# Design review: a minibinder for the VHS domain of C1F3.05

The target was the VHS domain of the probable ADP-ribosylation factor-binding protein C1F3.05 from Schizosaccharomyces pombe. The site was a largely helical surface, with a hydrophobic center bordered by charged and polar side chains.

Target sequence: ATDQFNLEPNLALNIEIADLINEKKGNTPREAALLILKRVNSANPTVSYLALHLLDICVKNCGYPFHFQIASEEFLNGFVSRFPNHPISRMNKIQSKMLEMLEEWNYMLCKNNRHREDFSRIHDIRELMAFRGYKFP

Starting binder, 74 residues in three helices: MTREEAIEVLDALSDKGLKQLLKLFTDFLEIEAQKSDIGSETEEDMFKKMATAFQKAFIKVAKLNGLKFSFIKN

Predicted complex (target, then binder):
């Protein structure tokens, strides 16, 4: 007996939050990105997974101000902070999702975007992770 | 809470209110994730926790900012 109403409201609410972040000015996009990043790095894997879900929706629904923050050194270093310098074991679910998202960001922001030079750090991090031996899903 | 009701809350929030909402959401998410019957969770169970955290955060942020909505305070 799995009623999916909670899942549909979650998606709708996540999209509306992303739209609002996209409309706000000042330091709100930075603060939102860093708040989400903190929970992506939670010790609780349920929190990390759900924070990644929110982050994914924000990246896909926000515009340049939020994307600029995703491409920042501060954000990207934190995003990959839990990856060893080389793969030690099979990637867990969280690591796999994070690399999948990084690959998508590289495609979406670095190759198919007229502002792609502003996002080159994403490409650099993606290449670094590949150089270290990580396999993108 | 319906999508249209959520939009009403979101549209009424200042930049400060949005930051509060995001902080409250992530705080409530942490609380929900720590509940004691957690073993190996299904994705459905995880998203139910997200929905609860959202609802609590929306209600709380509206109250903290003195916003009045018929669907929050019946």

All structures and effects on binding were computed, and none was measured. Each mutant was made from the incumbent, the best design up to that point, and compared with it.

## The hydrophobic center and its border

M50I gave a better predicted binder and became the incumbent. In binder helix 3, Met50 had rested against target Asn10, Leu50 and His53, and Ile50 exchanged the Asn10 contact for Leu54. A compact, branched side chain may have suited this leucine-rich patch, although the whole pose also shifted.

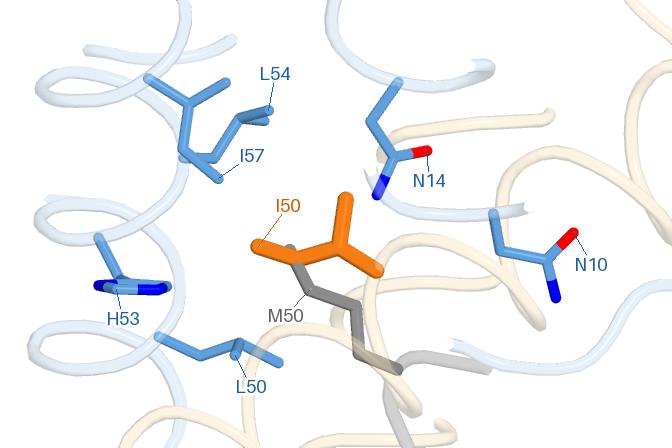
M50I near target Asn10, Leu50, His53 and Leu54, with the old side chain gray, the new one orange and target residues blue. Throughout, dashed lines are the polar contacts of just the one model drawn; only those that persist from model to model count as bonds in the text.

L22F was predicted to bind more weakly and was dropped. Leu22, in binder helix 2, lay against target Ala32, whereas Phe22 met Ile21 and Thr28 instead. The ring was perhaps too bulky for the place leucine occupied.

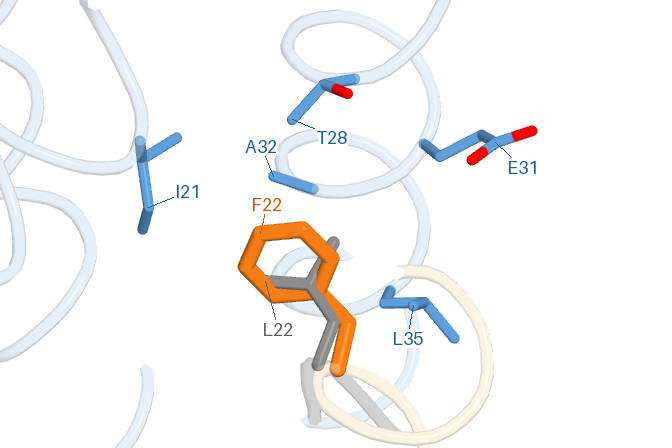
L22F beside target Ile21, Thr28 and Ala32.

L18R brought a large predicted gain and was carried forward. On binder helix 2, Leu18 had touched target Lys24 and Thr28, while Arg18 formed a salt bridge with Glu23. A long, positively charged side chain plausibly matched this polar border better than a hydrocarbon did.

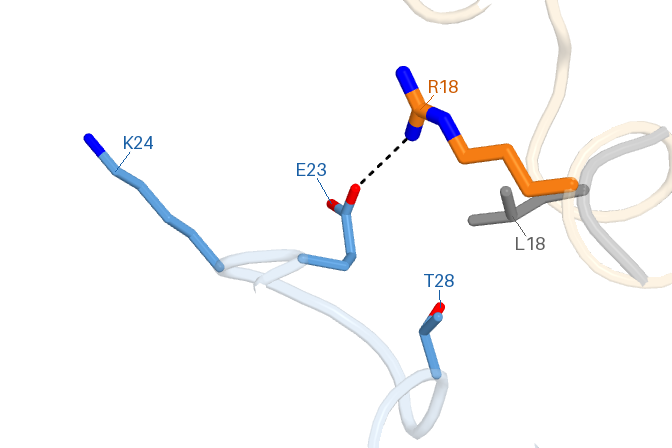
L18R with target Glu23, Lys24 and Thr28.

## The Asn10 to Asp19 stretch and the Thr46 edge

K19S+F47N+K49L left predicted binding about the same, so the incumbent stayed. In binder helix 2, Ser19 replaced the lysine's salt bridge to target Glu31 with a hydrogen bond. In helix 3, Phe47 had contacted target Asn10, Leu13 and Ile57, whereas Asn47 touched Pro9 and hydrogen-bonded to His53. Binder Leu49 met target Leu50 just as the lysine had. Individual gains and losses could have canceled.

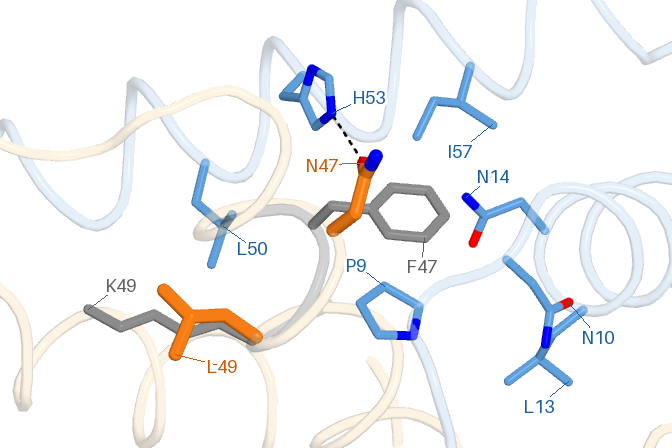
F47N and K49L among target Pro9, Asn10, Leu13, Leu50, His53 and Ile57.

I7R had essentially no predicted effect and was not kept. Ile7, in binder helix 1, only grazed target Asp19, and Arg7 only grazed Glu16. Despite the nearby acids, the new positive charge formed no salt bridge in this model.

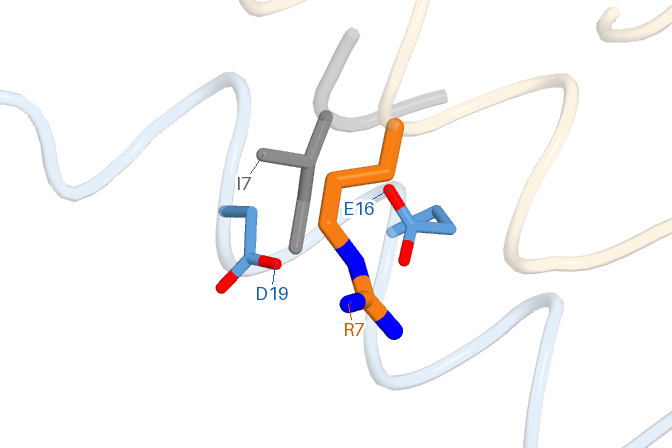
I7R near target Glu16 and Asp19.

By the model, T2K+R3N+F47Y was about as likely to bind as the incumbent, which remained in place. Near the binder's N-terminus, Thr2 had brushed target Glu16, and Lys2 found no steady partner. Binder Asn3 touched target Ala12, giving up the arginine's contacts with Ile15 and Glu16 and its salt bridge to Asp19. Binder Tyr47 retained the phenylalanine's contacts, reached target Leu7, and hydrogen-bonded to Asn14 and the Asn10 backbone. Those additions may have offset the losses in helix 1.

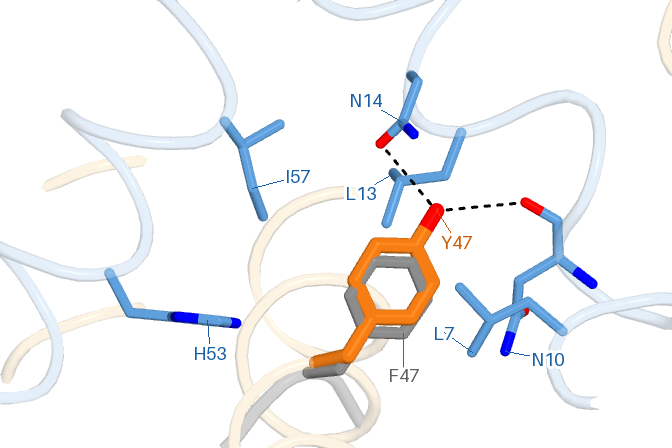
F47Y with target Leu7, Asn10, Leu13, Asn14 and Ile57.

R3M+I7M+M46K was a far poorer predicted binder and was discarded. The model could not place it reliably, so its contacts could not be interpreted. In the incumbent, binder Arg3 had engaged target Ile15, Glu16 and Asp19, Ile7 had skimmed Asp19, and Met46 in helix 3 had nestled against Tyr49, Leu50 and His53. Removing a salt bridge while putting a charge on a largely hydrophobic patch could explain the loss, but no substitution was isolated.

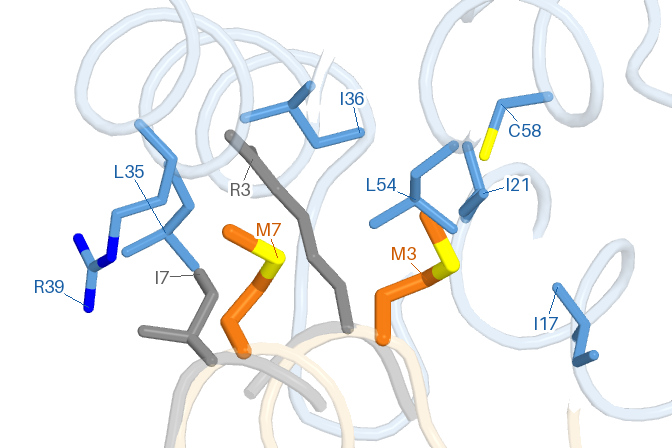
R3M and I7M, with the old binder laid onto the new pose, near target Ile17, Ile21, Leu35, Arg39 and Leu54.

I7R+E41L+F47N was predicted to bind more tightly and became the incumbent. Where Ile7 had hardly reached the target, binder Arg7 now formed salt bridges with Glu16 and Asp19. In the loop before binder helix 3, Glu41 had lacked a stable contact, while Leu41 leaned on target Thr46. Binder Asn47 kept the phenylalanine's contact with target Asn10 and traded Leu13 and Ile57 for a hydrogen bond to His53. I7R had been neutral alone, and F47N had been part of a neutral mutant, so the gain may have come from Leu41 or from the combination.

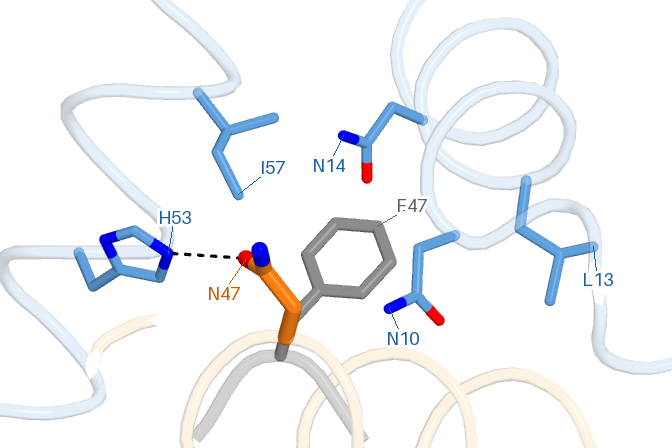
F47N among target Asn10, Leu13, His53 and Ile57.

R3E made little difference to predicted binding and was set aside. In binder helix 1, Glu3 still touched target Ala12 and Glu16, but it lost Ile15, and a like-charge pairing replaced the salt bridge to Glu16. Tolerance of this reversal suggested that the Arg3 salt bridge contributed little, at least with Arg7 present.

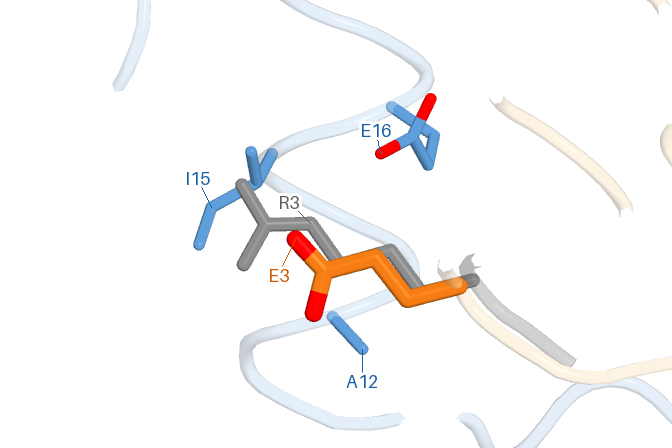
R3E beside target Ala12, Ile15 and Glu16.

The predicted effect of L41M was negligible, and leucine stayed. From the binder loop, Met41 kept the contact with target Thr46 and extended to Tyr49 and Leu50. Covering more of this edge brought no evident advantage.

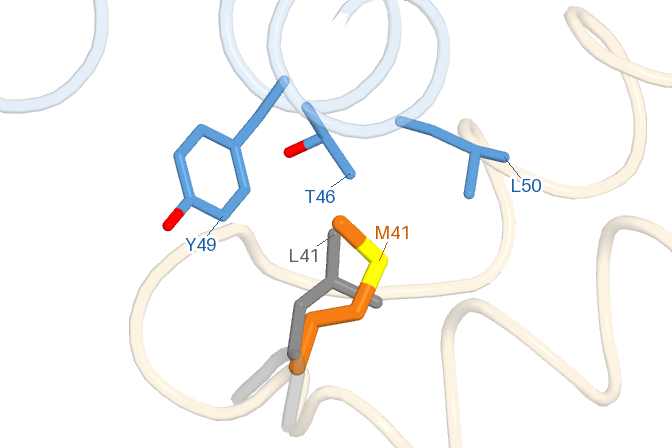
L41M with target Thr46, Tyr49 and Leu50.

## Along binder helices 2 and 3

K19S was also neutral in the prediction and was not adopted. Binder Lys19 had made a hydrogen bond to target Asn27 and a salt bridge to Glu31, while Ser19 simply hydrogen-bonded to Glu31. Surface salt bridges often yield little net energy because water competes for both charges, which may have applied here.

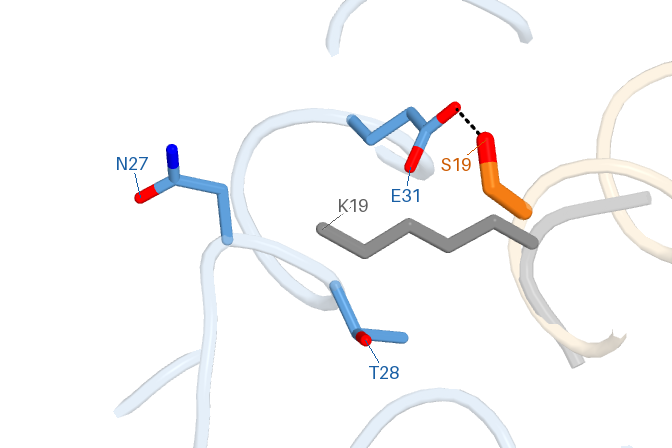
K19S near target Asn27, Thr28 and Glu31.

E44N produced neither a clear predicted gain nor a loss, leaving the incumbent unchanged. Glu44, in binder helix 3, had no consistent target contact, and Asn44 scarcely reached target Asn10. The position appeared to be peripheral.

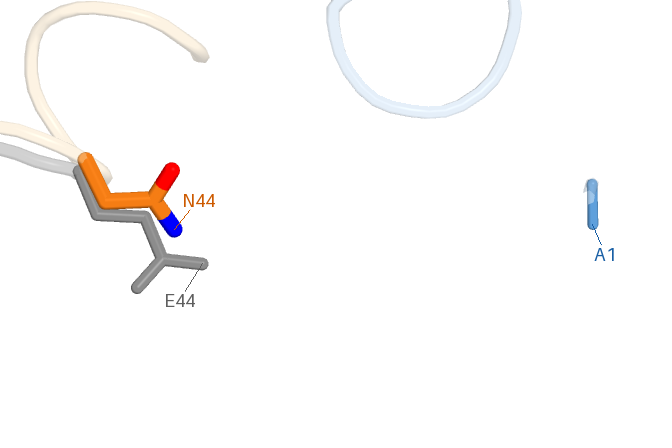
E44N with target Ala1.

With M46I, predicted binding held roughly level, and methionine was retained. Both side chains sat on target Tyr49, Leu50 and His53. This helix 3 position seemed to accept either hydrophobic shape.

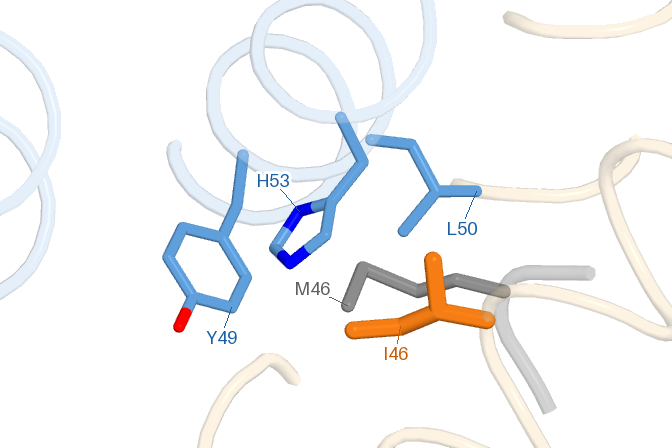
M46I against target Tyr49, Leu50 and His53.

## The Glu31 to Arg39 flank and the outer contacts

The predicted effect of R18E+K19L+T26D, all in binder helix 2, was negative, and the mutant was rejected. Binder Arg18 only brushed target Leu20 and Glu23 in this incumbent, so its earlier salt bridge may not have been the whole reason for its benefit. Its replacement, Glu18, paired with target Lys24. Binder Leu19 still touched target Glu31 but lost the salt bridge and the hydrogen bond to Asn27. Binder Thr26 had contacted target Leu35 and Arg39, whereas Asp26 left Leu35 and formed a salt bridge with Arg39. The pose shifted, and the contacts did not reveal which substitution was responsible for the loss.

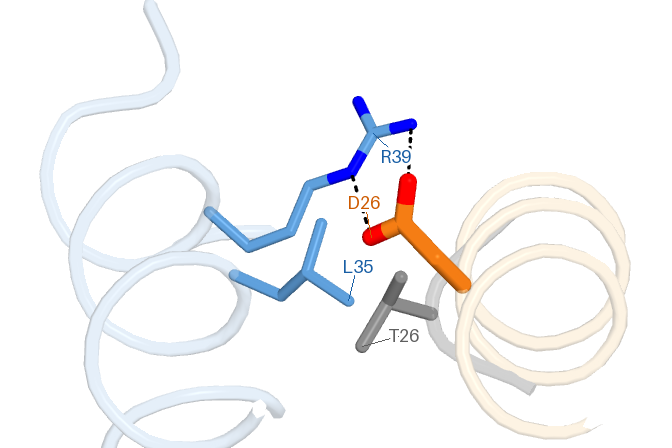
T26D beside target Leu35 and Arg39.

R3M+K23R+L41Y was a comparable predicted binder and did not displace the incumbent. Binder Met3 stayed against target Ala12 and Glu16 without the salt bridge. In helix 2, where Lys23 had only skimmed target Leu35, Arg23 lay against it and paired with Glu31. Binder Tyr41 added a hydrogen bond to the backbone of target Thr46, along with contacts to Tyr49 and Leu50. As with L41M, broader contact at the edge came without a predicted gain.

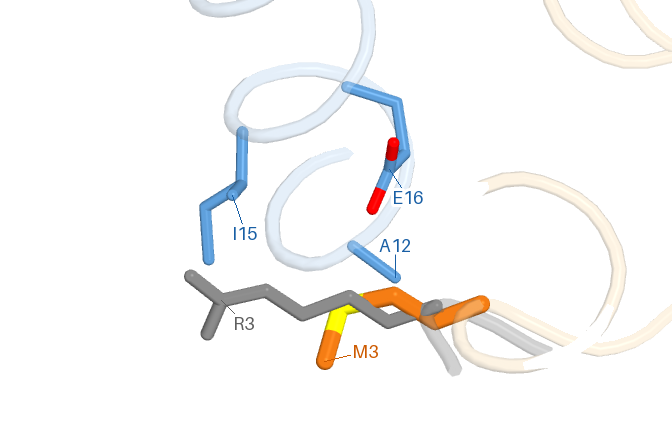
R3M near target Ala12, Ile15 and Glu16.

## The interface as a whole

The best design of the series carried I7R+L18R+E41L+F47N+I50 in place of the starting residues, the last arising from M50I. It was a far better predicted binder than the start, and its interface was modelled with confidence.

Final sequence: MTREEAREVLDALSDKGRKQLLKLFTDFLEIEAQKSDIGSLTEEDMNKKIATAFQKAFIKVAKLNGLKFSFIKN

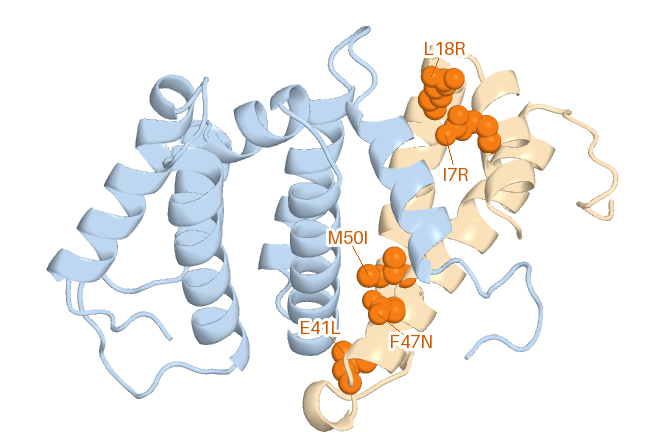
The final complex, with the target pale blue, the binder pale orange and side chains that differ from the start as orange spheres.

The predictions favored a hydrophobic center, with binder Leu10, Leu22, Phe25, Leu29, Met46, Ile50 and Phe54 covering target Leu13, Ile17, Leu20, Ala32, Leu50 and Leu54. Single substitutions supported isoleucine over methionine at 50, leucine over phenylalanine at 22, and either methionine or isoleucine at 46.

At the border, the clearest preference was for arginine over leucine at binder position 18, near target Glu23. Binder Arg7 facing target Glu16 and Asp19, Leu41 on Thr46, and Asn47 bonded to His53 were favored as a set. Binder Asp27 and Glu30 paired with target Arg39, and binder Ile38 covered the Thr46 edge, but these were never varied. Binder positions 3, 19, 41 and 44 each tolerated a single substitution.

The predictions argued against a bulky ring at binder position 22 and against two combinations: R18E+K19L+T26D, which made helix 2 more acidic, and especially R3M+I7M+M46K, which included a charge at a hydrophobic contact.